# Nanobody variants against the A3DCH1 protein

A phenylalanine on a β-strand marks this site on the target, the protein with UniProt accession A3DCH1. In the starting model, the nanobody's CDR2 covers that ring, CDR1 meets a neighboring polar stretch, and CDR3 reaches toward arginines and aromatic loop residues.

Target sequence: NDLLYERTFDEGLCFPWHTCEDSGGKCDFAVVDVPGEPGNKAFRLTVIDKGQNKWSVQMRHRGITLEQGHTYTVRFTIWSDKSCRVYAKIGQMGEPYTEYWNNNWNPFNLTPGQKLTVEQNFTMNYPTDDTCEFTFHLGGELAAGTPYYVYLDDVSLYDP

Starting nanobody: QLQLVESGGGLVQPGGSLRLSCEASGFTFSQYSMYWYRQAPGKQRELVAFILSRGSMLYADSVKGRFTISRDNAKNTVYLQMNSLRPEDTAIYYCAKDRATPWGKEEYWGKGTPVTVSS

A model of the two together, with the target as the first chain:
């Protein structure tokens, strides 16, 4: 079972993936064709203003329940037209914002012209939590010189 | 002091319309995307629509074509025009400034305005 409603964007839809502008962050979004890959589409975030904080520009999927004792596989492909960083996490969408997966608190580095595919496992060792989101932070010090694009595709949160 | 105050809910017959308003104070409204969520009894709160500072919008599939989100930065207000209402739209509707940052402590939710759609 996959916990994400929208994973491939190939039908031109992105809901419930959405974006966030906070503290002066500014962005836009679209579902776009991936050049050279007929039939493949991706979620494209445009970072317009980095804002004050890492969380000032986000793309995210909500409505996630993580069950205690389950081991999940996190997978996504992400790339950008500029050298930038992205902080990815799965955790609570409200206080106290516990992070259940976050690549050991390390942002991913994106290099222009290179798609990054990430695949990792994590075990939910906390009580079952139905307030979770999968989010990517792209603002503040994470950002490159604006404006630029970040693309997300083939995103999955799998419960075997 | 940060506040979000929703209004405009009520009882309406199927096929009817309501316009919700959310007046914001205590923060620089134009710096934030704004959201409408709803929560039906026994269900989790779900995203209905959002609007970016520059006006781009996204709608849940269940409301697309029937609901319209808009914002007036001069009045610090976000709106949800709800047309062709259905019984399944019955819920408490919440305006939101995005959640407190992972490192912040601010509350970003209003108190909600109830909408009931029934014969």
């Amino acid at each position: 079972n996959d916990l994400l409603y929208e994973r491939t964007f190939d039908e031109g839809l992105c809901f419930p993936w959405h974006t966030c502008e906070d503290s002066g962050g500014k962005c836009d979004f679209a579902v776009v064709d991936v050049p050279g890959e007929p039939g493949n589409k991706a979620f494209r975030l445009t970072v317009i203003d980095k804002g004050q904080n890492k969380w000032s520009v986000q793309m995210r999927h909500r409505g996630i329940t993580l069950e205690q004792g389950h081991t999940y596989t996190v997978r996504f492909t992400i790339w950008s037209d500029k050298s930038c960083r992205v902080y990815a996490k799965i955790g609570q969408m409200g206080e106290p914002y516990t992070e259940y997966w976050n690549n050991n608190w390390n942002p991913f580095n994106l290099t222009p012209g290179q798609k990054l595919t990430v695949e990792q496992n994590f075990t939910m060792n906390y009580p079952t939590d139905d307030t979770c989101e999968f989010t990517f932070h792209l603002g503040g010090e994470l950002a490159a010189g604006t404006p630029y694009y970040v693309y997300l595709d083939d995103v999955s949160l799998y419960d075997p | 002091q940060l506040q979000l105050v929703e209004s405009g809910g009520g009882l309406v017959q199927p096929g009817g319309s309501l316009r919700l308003s959310c007046e914001a104070s205590g923060f620089t409204f134009s710096q934030y995307s704004m959201y409408w969520y709803r929560q039906a009894p026994g269900k989790q709160r779900e995203l209905v629509a959002f609007i970016l500072s520059r006006g781009s919008m996204l709608y849940a599939d269940s409301v697309k074509g029937r609901f319209t989100i808009s914002r007036d930065n001069a009045k610090n207000t976000v709106y949800l025009q709800m047309n062709s209402l259905r019984p399944e739209d019955t819920a408490i509707y919440y305006c939101a400034k995005d959640r407190a940052t992972p490192w912040g402590k601010e509350e970003y939710w209003g108190k909600g305005t109830p909408v009931t759609v029934s014969s």

All structures and outcomes come from prediction, with nothing measured in the laboratory. Numbering is sequential along each chain and follows no antibody scheme. Each mutant is built on and compared with the reference, the best design so far.

## 1. P102V + G104H

P102V + G104H is predicted to destabilize the complex greatly. In the reference CDR3, Pro102 rests against target Trp55 and His137, while Gly104 grazes target Glu95 and Tyr97. The mutant cannot be placed reliably. Proline and glycine both have unusual backbone preferences, so the swaps may distort the loop.

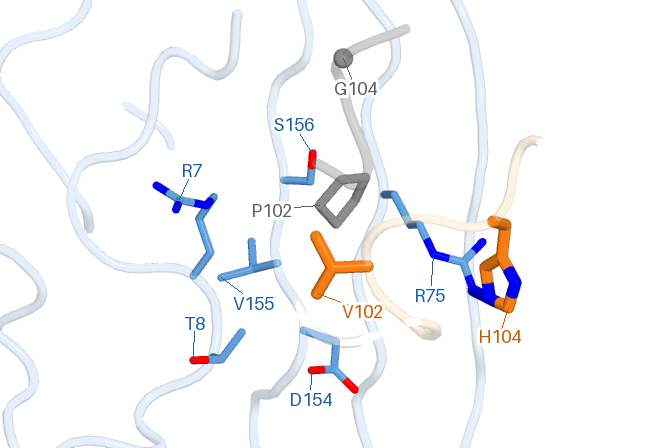
P102V + G104H, with old side chains in gray, new ones in orange, and target residues including Arg7, Arg75 and Asp154 in blue. Each close-up shows one of several predicted models, with close polar atoms joined by dashes; the text goes by what most predictions agree on, which may be fewer bonds.

## 2. R54L + A100T

According to the model, R54L + A100T likely diminishes binding sharply. CDR2 Arg54 originally leans on target Ile48, and CDR3 Ala100 lies against target Tyr97, hydrogen-bonding to it through the binder backbone. No dependable pose emerges to show which swap is responsible.

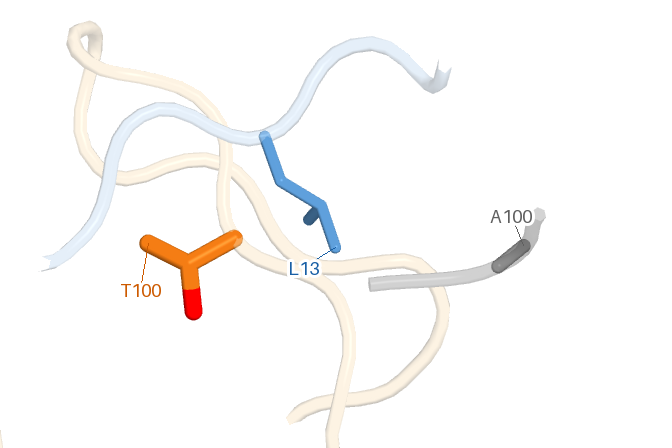
A100T, shown with target Leu13.

## 3. D98N + G104N

When D98N + G104N is introduced into the reference, predicted binding is severely weakened. CDR3 Asp98 forms salt bridges with target Arg60 and Arg62, which neutral asparagine cannot reproduce. The lost charge is a plausible cause, but the mutant's placement is uncertain and replacing binder Gly104 may also matter.

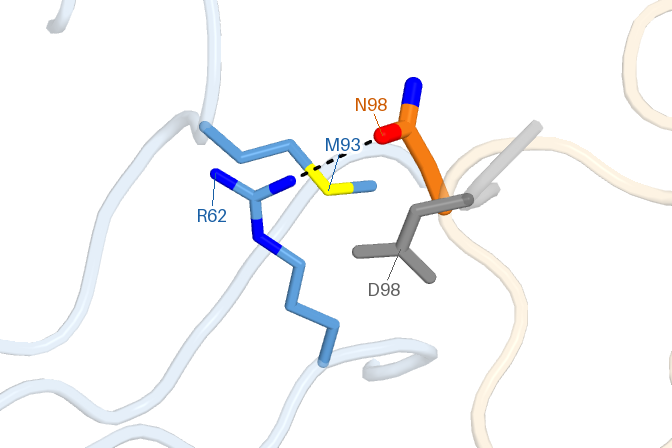
D98N, shown with target Arg62 and Met93.

## 4. Q31D + A100S

On this prediction, Q31D + A100S would make binding stronger. CDR1 Gln31 touches target Ser23 and Gly24; aspartate keeps the Gly24 contact and adds a salt bridge to target Lys26. Binder Ser100 gives up alanine's hold on target Tyr97 and only brushes the surface around target Asp22 and Trp55. The new charge pair may outweigh that loss, although neither swap is tested alone. Both are carried forward.

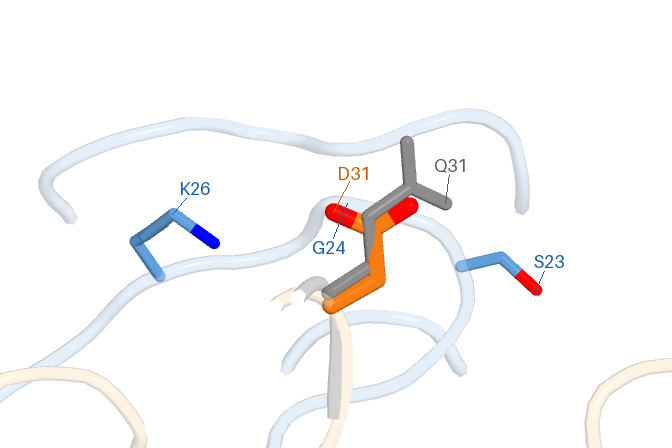
Q31D, shown with target Ser23, Gly24 and Lys26.

## 5. K105N

The K105N mutant is expected to bind about as well as the reference. CDR3 Lys105 hardly reaches target Glu95, whereas asparagine settles against it. Elsewhere, binder Asp31 loses its salt bridge to target Lys26, so gains and losses may cancel. The swap is not kept.

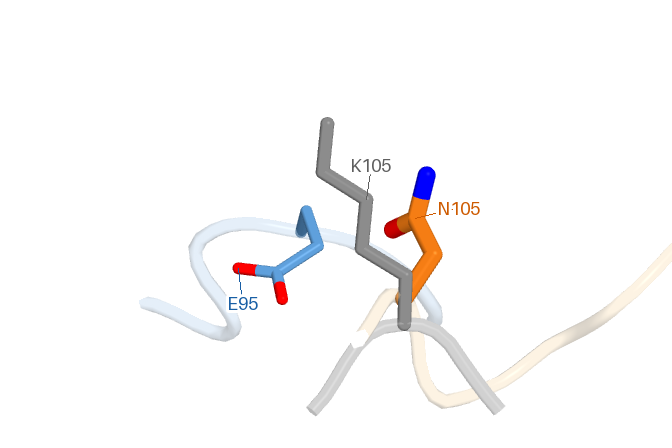
K105N, shown with target Glu95.

## 6. K105T

Following K105T, the nanobody is predicted to bind much more strongly. In place of lysine's glancing contact with target Glu95, threonine sits against target Asp22 and Trp55 and hydrogen-bonds to target Gln58. Binder Ser100 also gains hydrogen bonds to target Asp22 and Ser23. Since asparagine removes the same charge without benefit, threonine's branched shape or hydroxyl probably helps seat CDR3. This mutant becomes the reference.

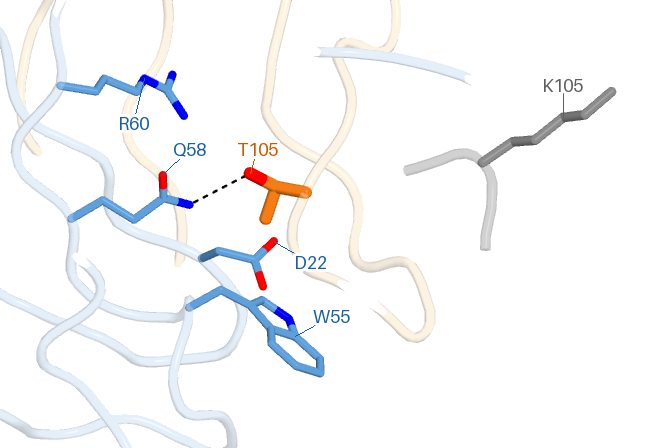
K105T, shown with target Asp22, Trp55, Gln58 and Arg60.

## 7. D31L + T101I

D31L + T101I strongly destabilizes the modelled complex. In the reference, binder Asp31 pairs with target Lys26 and shares a backbone hydrogen bond with target Gly24, while CDR3 Thr101 contacts target Tyr97. Leucine cannot form the salt bridge and isoleucine adds bulk, but without a credible pose either explanation is tentative.

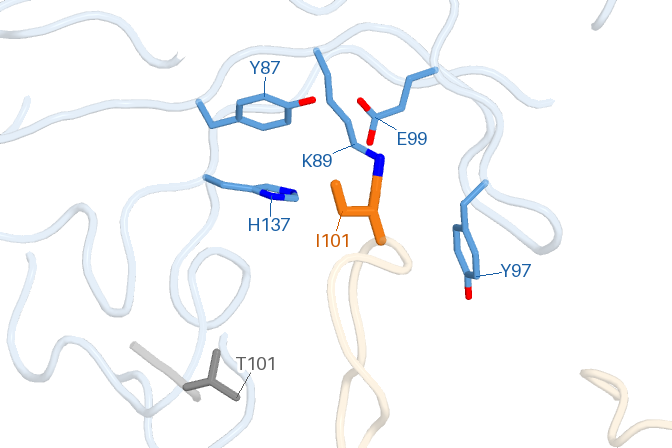
T101I, shown with target Tyr87, Lys89, Tyr97, Glu99 and His137.

## 8. L52Y + L58N

The model suggests that L52Y + L58N greatly diminishes binding. Both CDR2 leucines cover target Phe29, with Leu52 extending to target Glu21, Cys27 and Asp28, and Leu58 to target Cys14 and Phe15. The mutant finds no convincing arrangement. Tyrosine may crowd the strands, and asparagine may cover the aromatic patch poorly.

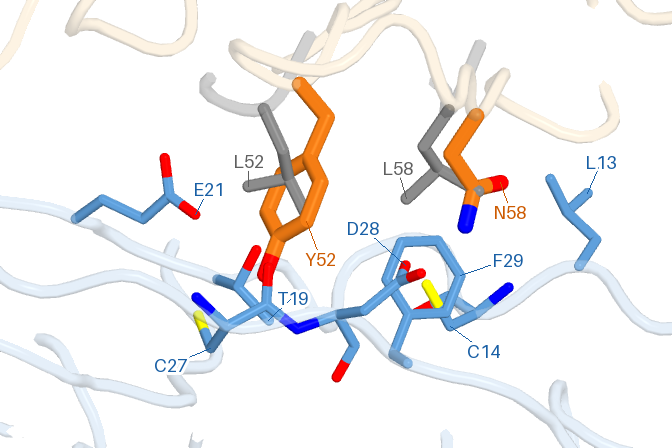
L52Y + L58N, shown with target residues including Cys14, Glu21, Asp28 and Phe29.

## 9. L58N + S100H

With L58N + S100H in the reference, computed binding is much weaker. Binder Asn58 retains target Phe29 but loses leucine's contacts with target Cys14 and Phe15. Binder His100 still hydrogen-bonds to target Trp55 but lacks serine's bonds to target Asp22 and Ser23. The salt bridge to target Lys26 also disappears, so the cost may be spread across the CDRs.

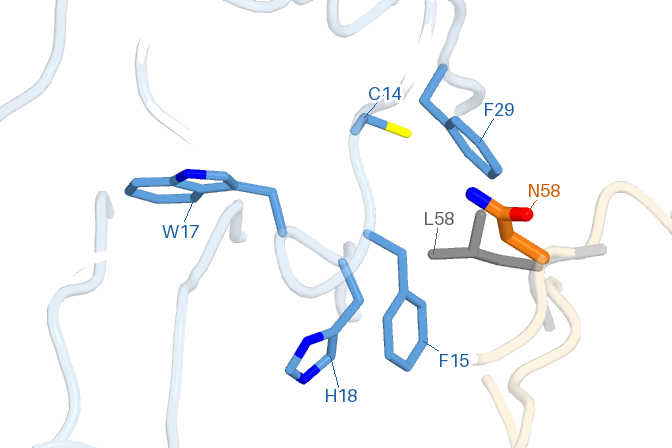
L58N, shown with target Cys14, Phe15, Trp17, His18 and Phe29.

## 10. L52S + L58T

As modelled, L52S + L58T would make binding slightly stronger. Both smaller CDR2 residues still touch target Phe29. Ser52 adds a hydrogen bond to target Asp28, and Thr58 adds one to the backbone of target Phe15. Binder Ser33 gains a hydrogen bond to target Glu21, while binder Asp31 loses contact with target Gly24. The new polar contacts seem to just outweigh the lost leucine packing, and both swaps join the reference.

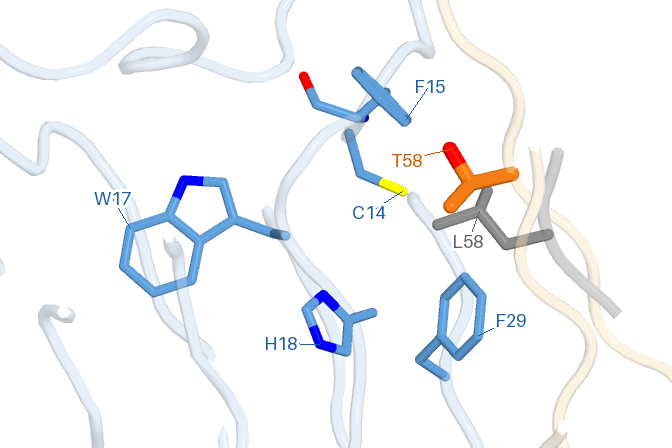
L58T, shown with target Cys14, Phe15, Trp17, His18 and Phe29.

## 11. S100Y + T105V

The S100Y + T105V mutant is predicted to bind far worse. Binder Ser100 hydrogen-bonds to target Asp22 and Ser23, while binder Thr105 touches that aspartate and bonds through its backbone to target Tyr97. Tyrosine may be too large here, and valine keeps threonine's shape without its hydroxyl. The resulting pose is too uncertain to separate these effects.

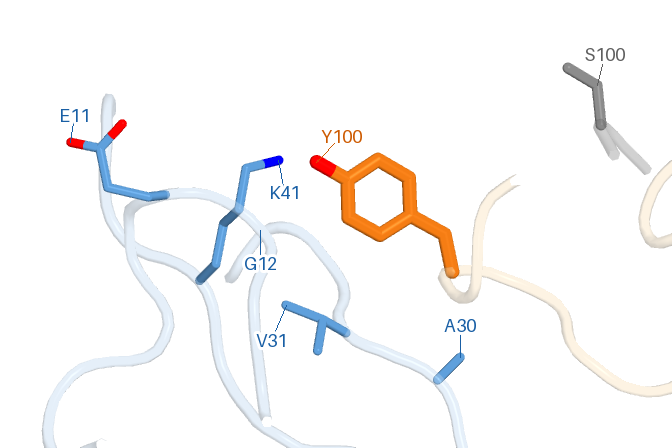
S100Y, shown with target Glu11, Gly12, Ala30, Val31 and Lys41.

## 12. S33V + T58L

After S33V + T58L, the nanobody is expected to bind much more weakly. The swaps remove hydroxyls from CDR1 Ser33, which bonds to target Glu21, and CDR2 Thr58, which bonds to the backbone of target Phe15. No reliable complex results. Earlier references accommodate Leu58, which casts suspicion on valine, although its effect is not isolated.

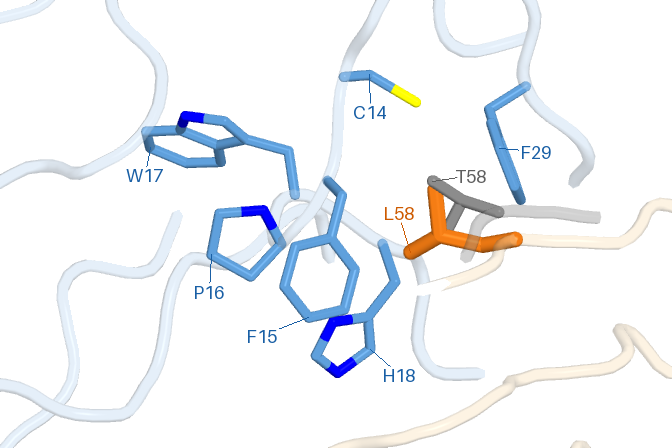
T58L, shown with target residues including Cys14, Phe15, His18 and Phe29.

## 13. F50Y + R54H

F50Y + R54H markedly destabilizes the predicted complex. In CDR2, Tyr50 keeps phenylalanine's contacts with target His18 and Phe29 and now hydrogen-bonds to target Thr19. Binder His54 keeps arginine's contacts with target Asp28 and Ile48 and bonds to target Glu21. That glutamate, however, loses its bonds to binder Ser33 and the backbone of binder Ser53, which may be worth more than the new ones.

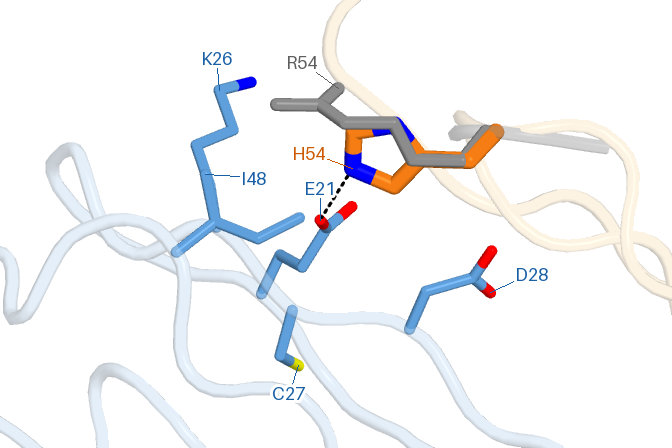
R54H, shown with target Glu21, Lys26, Cys27, Asp28 and Ile48.

## 14. T58L + D98N

By the model's account, T58L + D98N likely diminishes binding substantially. Binder Leu58 trades threonine's hydrogen bond for wider packing on target Cys14, Phe15 and His18. Binder Asn98 stays against target Cys20, but aspartate's salt bridge with target Arg60 becomes a hydrogen bond. Target Glu21 again loses bonds to binder Ser33 and the Ser53 backbone. Both mutants containing D98N fare poorly, suggesting that the charge matters, though each carries another swap.

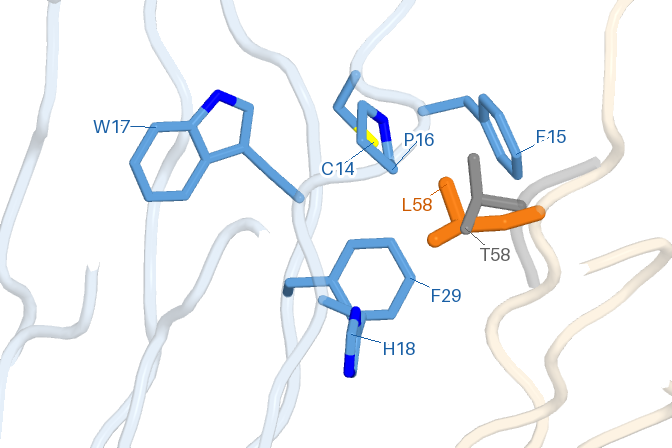
T58L, shown with target residues including Cys14, Phe15, His18 and Phe29.

## What the target wants from a binder

The best design is mutant 10, which carries Q31D + L52S + L58T + A100S + K105T. It is predicted to bind far better than the start, and its interface is modelled with confidence.

Final nanobody: QLQLVESGGGLVQPGGSLRLSCEASGFTFSDYSMYWYRQAPGKQRELVAFISSRGSMTYADSVKGRFTISRDNAKNTVYLQMNSLRPEDTAIYYCAKDRSTPWGTEEYWGKGTPVTVSS

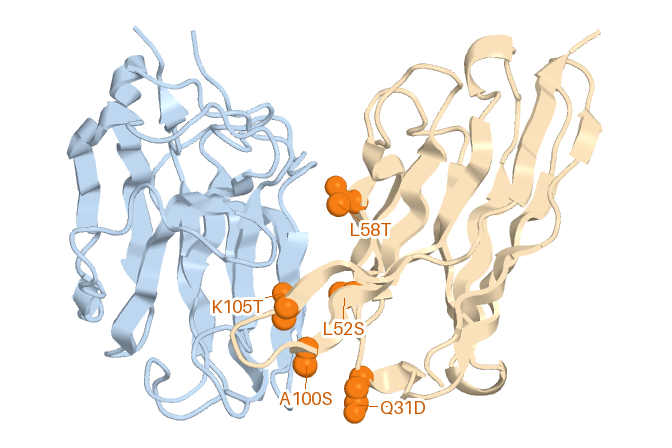
The final complex, with the target in pale blue, the binder in pale orange, and side chains that differ from the start as orange spheres.

The predictions favor small hydroxyl-bearing side chains along the target's acidic stretch. Binder Thr105, the only improvement isolated by a single swap, lies against target Asp22, to which binder Ser100 hydrogen-bonds. Binder Ser33 and Ser53 engage target Glu21, and binder Ser52 and Ser56 engage target Asp28.

Acidic side chains suit the surrounding positive charges, with binder Asp31, Asp98 and Glu107 pairing with target Lys26, Arg60 and Arg62, respectively. The target's aromatic residues take close packing: Phe29 from binder Phe50 and Thr58, Phe15 from framework Leu47, and Tyr97 from binder Trp103.

The evidence on what to avoid comes from paired swaps and is less specific. The predictions disfavor mutants that put bulky rings at binder positions 52 or 100, neutralize binder Asp31 or Asp98, replace CDR3 Pro102 and Gly104, or disturb the serine hydrogen bonds to target Glu21.